Designing a minibinder against a HicA-like toxin

The target is a HicA-like toxin, with this sequence: MSTLVYTSERREPKPRPRNAREAMNRIAETKGWEVTLGIKECGHHWSIYRREEWSIRVDWTFGQHVRYATLRSTTDRRKDQECPTLADRQRSHNARFAWVADLLYRLGVSND

The site combines a loop that carries a phenylalanine with nearby histidines and arginines. The binder is a 63-residue helical miniprotein that starts as: QFRELTPADRRELEEIIEELIDLIEFIKNEMKATGSSELTPEDRRNLRAIRSMFLSFLRKISQ

In silico complex, binder last:
């Protein structure tokens, strides 16, 4: 399956995020993660955030919610995790967003 | 004629339906926020992608 791969460009202050995917990418950039963005042949977006030993992959729905996400460690596979799933679909979307955002903050650059 | 759905087929169909619901909700929220009743080119592409997923699913279960 072929995909488009690109890296976000930093130029000027960006406008307010329009959806959850753009919001997450902004968090990643702010917390010092290397951001790689792409679109699968089927049209689904994906994001990969990398920093130190950590790699976070997010697969987005067409509605720009987190469909699936994983945390991988290059040094210790026991630290690998996957996003939560709850009974309610909307609660799962919110929980997954919060889960990824929490990782980006906790494992990102300590800020002031 | 269609063959009986396996558990894997049922999961795939449910996923397609969930993607459609999710996209419709996203579009509704966009239209409410912008005051526009028009689909964006991206919305149209995503709807076509879902249609393609459904047609592909139907072909897989056709006999």
């Amino acid at each position: 399956m072929s995909t488009l791969v690109y890296t976000s460009e930093r130029r000027e202050p960006k406008p307010r995020p329009r959806n959850a995917r753009e919001a997450m990418n902004r968090i990643a950039e702010t917390k010092g993660w290397e951001v790689t963005l792409g679109i699968k042949e089927c049209g689904h977006h994906w994001s990969i955030y990398r920093r130190e030993e950590w790699s976070i992959r997010v697969d987005w729905t067409f509605g720009q919610h987190v469909r699936y996400a994983t945390l991988r460690s290059t040094t210790d596979r026991r630290k690998d995790q996957e996003c939560p799933t709850l009974a309610d679909r909307q609660r799962s979307h919110n929980a997954r967003f919060a889960w990824v955002a929490d990782l980006l903050y906790r494992l990102g650059v300590s800020n002031d | 004629q269609f063959r009986e759905l396996t558990p894997a087929d049922r999961r795939e169909l449910e996923e397609i339906i969930e993607e459609l619901i999710d996209l419709i909700e996203f579009i509704k929220n966009e239209m409410k926020a912008t005051g526009s009743s028009e689909l964006t080119p991206e919305d149209r592409r995503n709807l076509r992608a879902i249609r393609s997923m459904f047609l592909s699913f139907l072909r897989k279960i056709s006999q």

All structures and outcomes here are computed predictions, and none comes from an experiment.

Initially, the binder's L23, on its first helix, and N46, A49, I50 and M53, on its second, gather around target F62. Binder E19 and D22 supply hydrogen bonds, while E15 and E25 form salt bridges with target R67 and R89, respectively. In each round, a script makes mutations in the template, the best binder so far.

What happens with F26->Y and A49->R? Binder F26 rests against target G63 and Q64, and A49 against target F62. The pair is predicted to be beneficial and enters the template. Y26 keeps its packing and adds a hydrogen bond to target N19, while R49 reaches target G43 as well as F62. Both seem to extend an existing contact, though the credit cannot be divided.

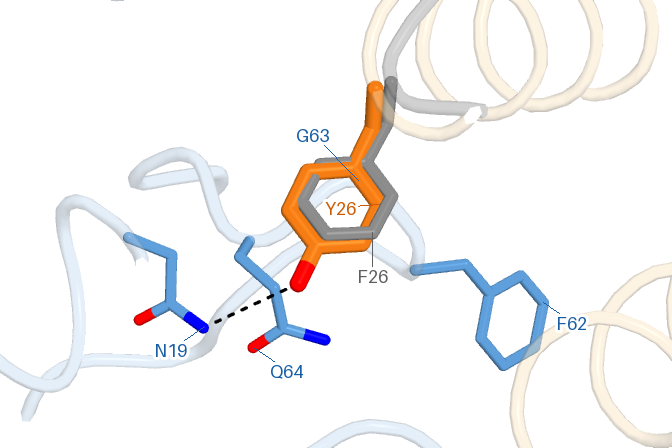
F26->Y beside target N19, G63 and Q64, with the old side chain gray, the new one orange and target residues blue. Only one of the repeated predictions is pictured each time, with dashes for its possible hydrogen bonds; only those that persist from model to model count as bonds in the text.

How do Y26->Q and I50->Y fare? Y26 holds that bond to target N19, and I50 lies against target F62. The variant ranks far worse, with no reliable placement on the target. Glutamine gives up a broad aromatic surface, and tyrosine may be too bulky at position 50.

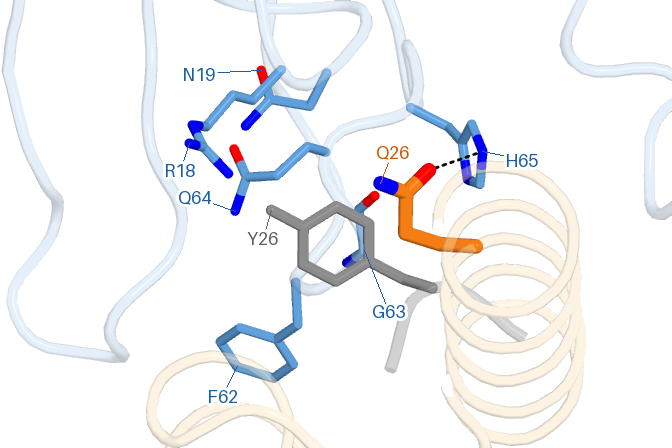
Y26->Q near target N19, G63 and Q64.

What about E19->D with Y26->E? E19 hydrogen-bonds to target H44 and the F62 backbone, while Y26 covers target N19, G63 and Q64. This design is predicted to bind worse. D19 keeps those bonds and pairs with target R67, which binder E15 releases, but E26 touches only target G63. Losing the ring may outweigh other gains, including a bond from binder D22 to target H93.

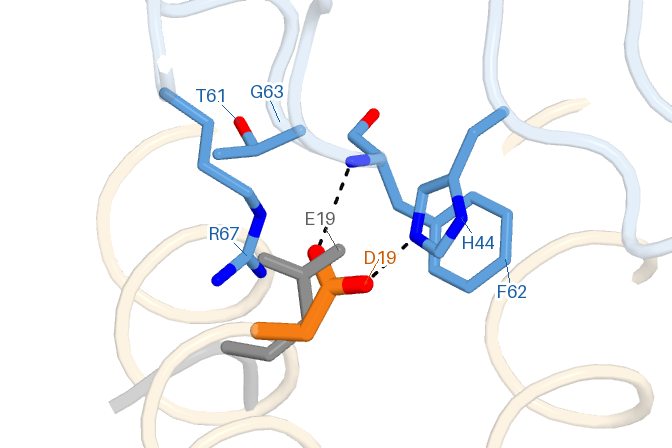
E19->D among target H44, T61, F62 and R67.

Do R49->I and L55->I, both on the second helix, make a difference? R49 leans on target G43 and F62, while L55 has no lasting contact. The change is predicted to be neutral, so the template stays. I49 still touches target F62, suggesting that a nonpolar side chain can serve here. Elsewhere, binder E19 gains a salt bridge and E25 loses one.

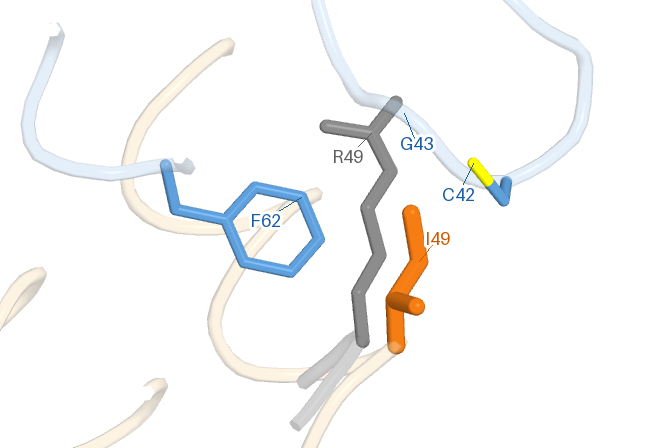
R49->I beside target C42, G43 and F62.

Where do L23->M and E42->I lead? L23 sits against target F62, and E42, on the second helix, only grazes target H45 and Q64. The design falls far down the ranking, and its binding position is uncertain. Flexible methionine may fit the ring less well than leucine, or removing the charge at 42 may be costly.

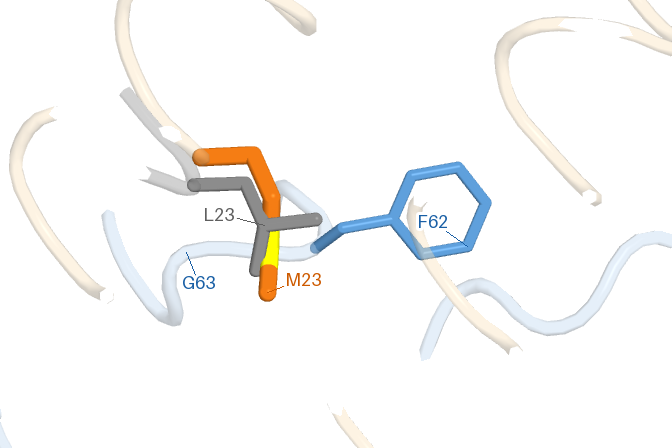
L23->M next to target F62 and G63.

What comes of Y26->M and A33->E? Y26 meets target N19, G63 and Q64, while A33, farther along the first helix, has no steady partner. Together they are predicted to be strongly deleterious. M26 retains target G63 and Q64 but loses N19. That fits a preference for a ring at 26, although the new glutamate may contribute.

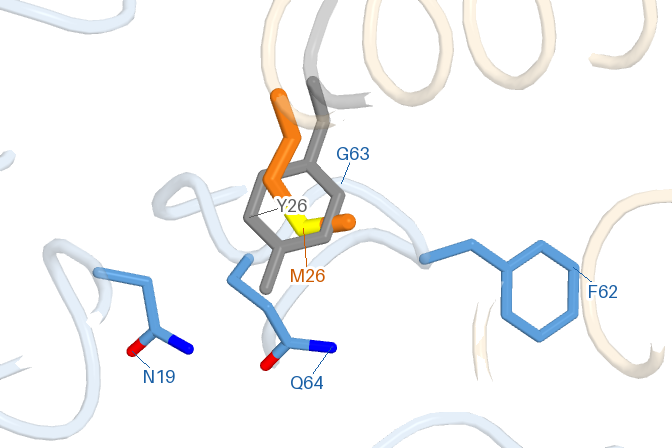
Y26->M with target N19, G63 and Q64.

How does the site respond to E18->L and D22->Y? On the first helix, E18 brushes target R89, and D22 hydrogen-bonds to target T61, H65 and the G63 backbone. The variant ranks better and becomes the template. L18 settles against target R89 and Q90, while Y22 contacts target T61, H65 and H93 and bonds to the Q90 backbone. Broader packing plausibly repays the loss of the aspartate's bonds, along with binder E25's salt bridge and Y26's hydrogen bond.

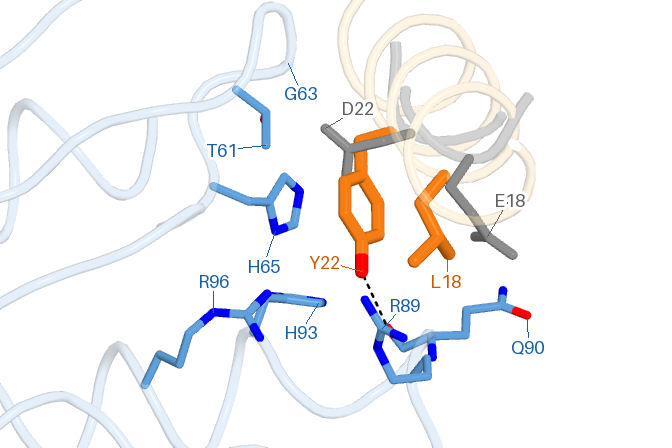
D22->Y and E18->L among target T61, H65, R89, Q90 and H93.

What if R49->I comes with M53->F? R49 now bonds to the backbone of target C42 besides touching G43 and F62, and M53 only skims that phenylalanine. Predicted binding is far worse, and no dependable complex emerges. Since I49 was tolerated in an earlier template, crowding by F53 is a reasonable suspect, though the arginine's backbone bond may matter too.

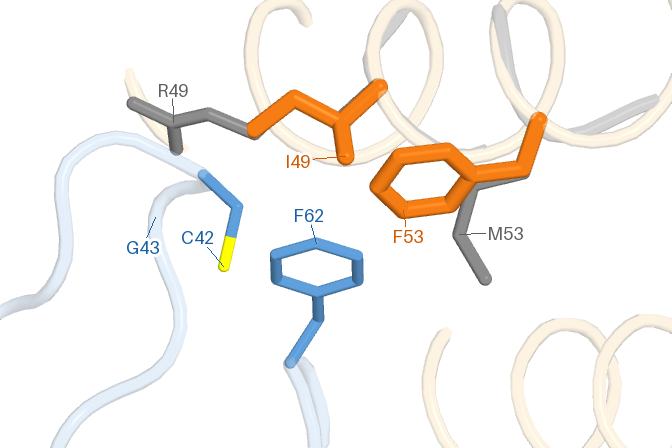
R49->I and M53->F near target C42, G43 and F62, with the designs superimposed.

How do E14->R and E25->D play out on the first helix? E14 forms a salt bridge with target R89, and E25 lightly touches target H65. The result ranks far worse and cannot be placed with confidence. Turning an acid into an arginine beside target R89 probably brings repulsion, but D25 may share the blame.

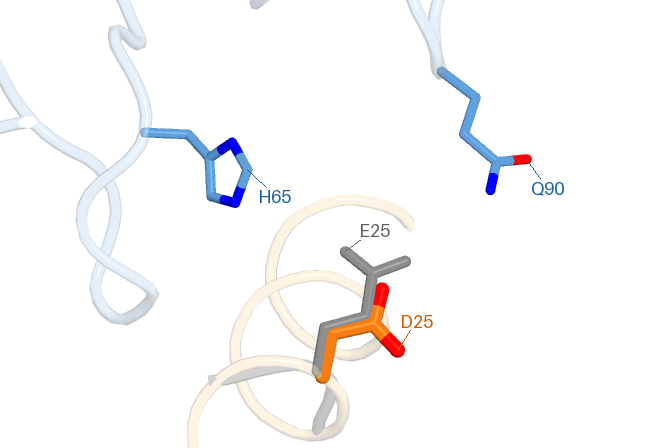
E25->D near target H65 and Q90, with the designs superimposed.

And if E25->D is paired with R11->Y? Both old contacts are faint, E25 with target H65 and R11 with target R89. This pair is predicted to be strongly deleterious. The binder shifts, and neither new residue finds a steady partner. The recurrence of D25 makes it suspect, but such faint contacts do not explain so large a drop.

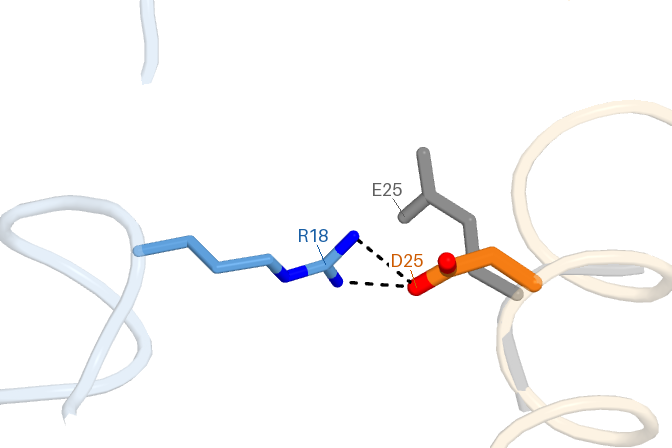
E25->D and target R18, with the designs superimposed.

What follows from E19->T and M53->V? E19 bonds to target H44 and the F62 backbone and lies against T61, while M53 hardly reaches target F62. The variant is predicted to bind far worse, without a trustworthy arrangement. Threonine is uncharged and probably too short to replace the glutamate's network, although valine's part is unknown.

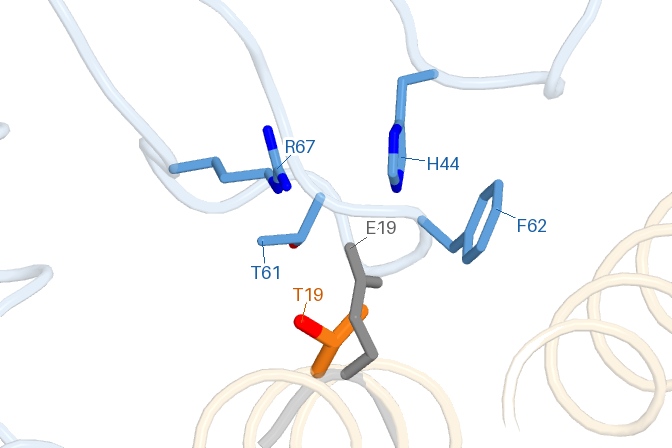
E19->T among target H44, T61, F62 and R67, with the designs superimposed.

What do E15->D and A33->R bring? E15 forms salt bridges with target R67 and R89, and A33 makes no regular contact. The design ranks better, and both mutations carry forward. D15 keeps only target R89, while binder E19 picks up target R67. R33 lies against target R18 despite their like charges. Arginines can stack, so either that contact or the rearranged charge pairs could account for the gain.

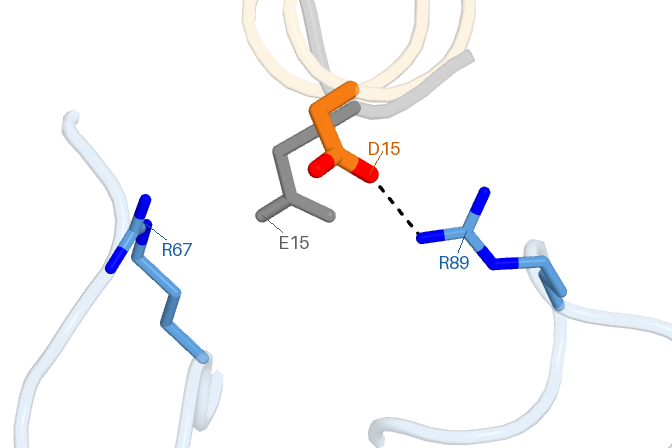
E15->D with target R67 and R89.

Do R11->A and K28->E matter? Both are on the first helix, where R11 just brushes target R89 and K28 has no consistent contact. The pair ranks far worse, leaving the binder's placement unresolved. The contacts offer no clear explanation.

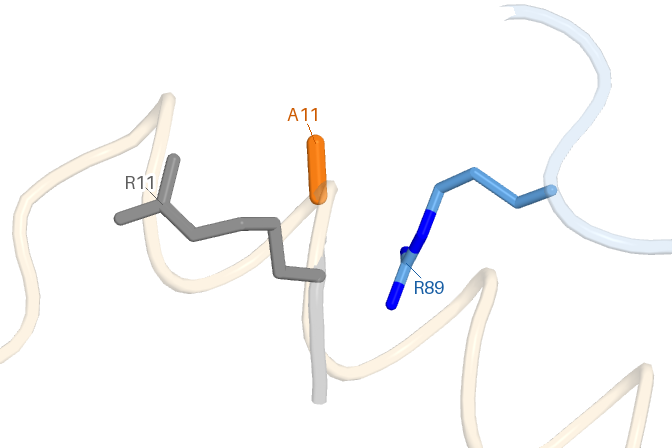
R11->A near target R89, with the designs superimposed.

What if K28->E comes with R51->I instead? Neither K28 nor R51, on the second helix, steadily touches the target. This combination is predicted to be beneficial and joins the template. The new residues make no steady contact either, so the cause is unclear, though a more negative binder might suit an arginine-rich site. E28 is evidently tolerable, which casts suspicion on R11->A in the previous round.

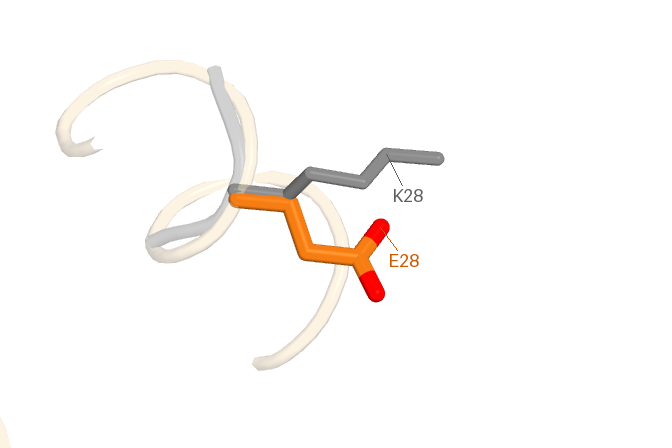
K28->E, with no target residue close enough to draw.

How about N46->H and R49->T? Both old residues flank target F62, and R49 also reaches target G43 and the C42 backbone. The ranking is far worse, with no convincing bound structure. Threonine probably cannot span arginine's distance, and a rigid histidine may fit poorly beside the phenylalanine.

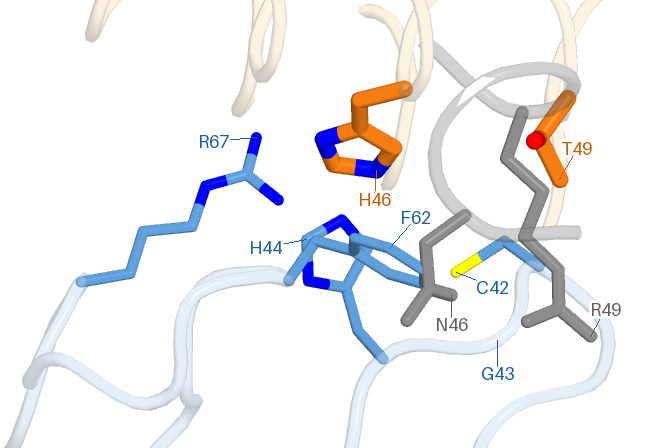
R49->T and N46->H near target C42, G43, H44 and F62.

What is the effect of Y22->Q and R33->D? Y22 lies against target T61, H65 and H93 and bonds to the R89 and Q90 backbones, while R33 meets target R18. The variant is predicted to bind far worse, and its orientation is uncertain. Glutamine likely cannot match tyrosine's packing and reach, though D33 may also cost something despite its complementary charge.

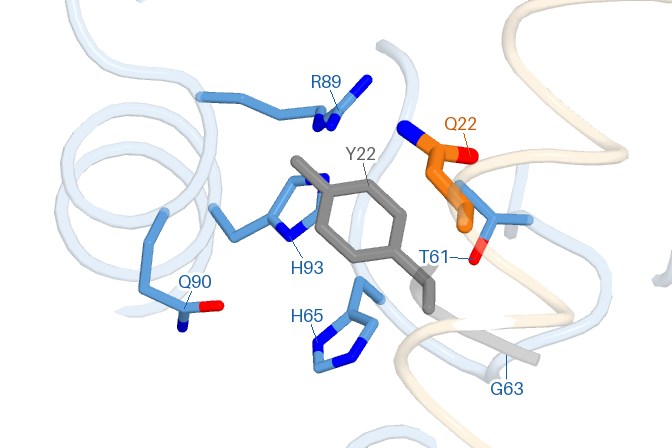
Y22->Q among target T61, H65, R89, Q90 and H93.

How do N46->M and R49->I compare with the template? N46 borders target F62, and R49 spans target C42, G43 and F62. The pair is predicted to be strongly deleterious and yields no reliable complex. Methionine may disturb the fit around the ring, or losing the arginine's backbone bond may hurt.

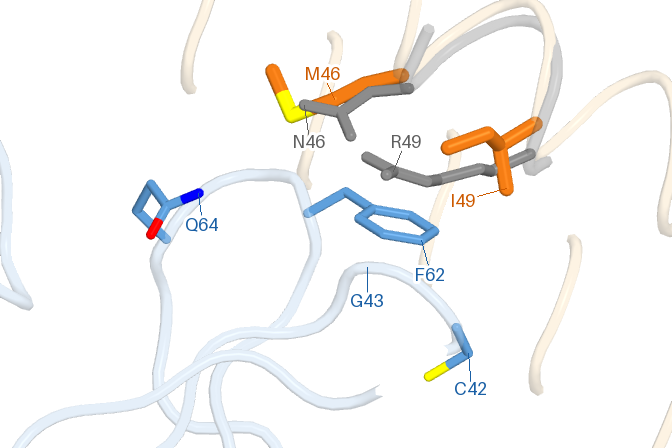
R49->I and N46->M beside target C42, G43, F62 and Q64.

The best design overall comes from round 14 and carries E15->D, E18->L, D22->Y, F26->Y, K28->E, A33->R, A49->R and R51->I. It ranks far better than the start, and its interface is predicted with confidence. Its sequence is: QFRELTPADRRELEDIILELIYLIEYIENEMKRTGSSELTPEDRRNLRRIISMFLSFLRKISQ

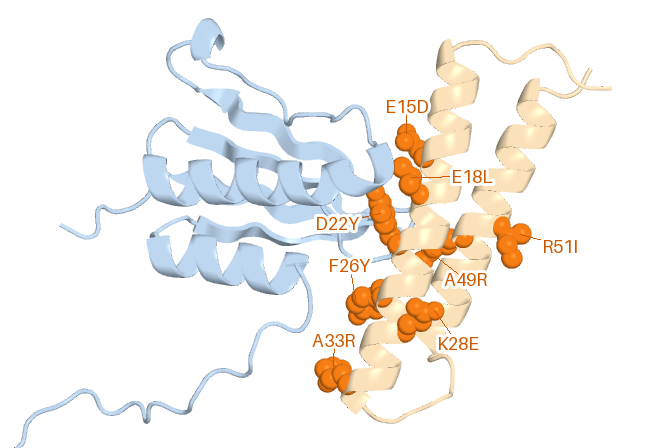
The final complex, with the target pale blue, the binder pale orange and side chains that differ from the start as orange spheres.

What does this target want from a binder? The predictions favor a pocket around target F62, built from binder E19, L23, N46, I50 and R49. Position 19 suits an acid that can reach target H44, R67 and the F62 backbone. Arginine at 49 adds a backbone bond, although isoleucine is tolerated in one setting. Along the first helix, the predictions favor leucine at 18 and tyrosine at 22 against the target's helix, an aromatic ring at 26 over target G63 and Q64, and acids at 14 and 15 facing target R89. Arginine at 33 can lie against target R18.

They disfavor bulkier residues in the pocket, removing the rings at 22 or 26, and a positive charge at 14, and they suggest keeping binder R11, L23 and E25, which ends up hydrogen-bonded to target H65. Because the mutations all come in pairs, each preference at a single position remains an inference.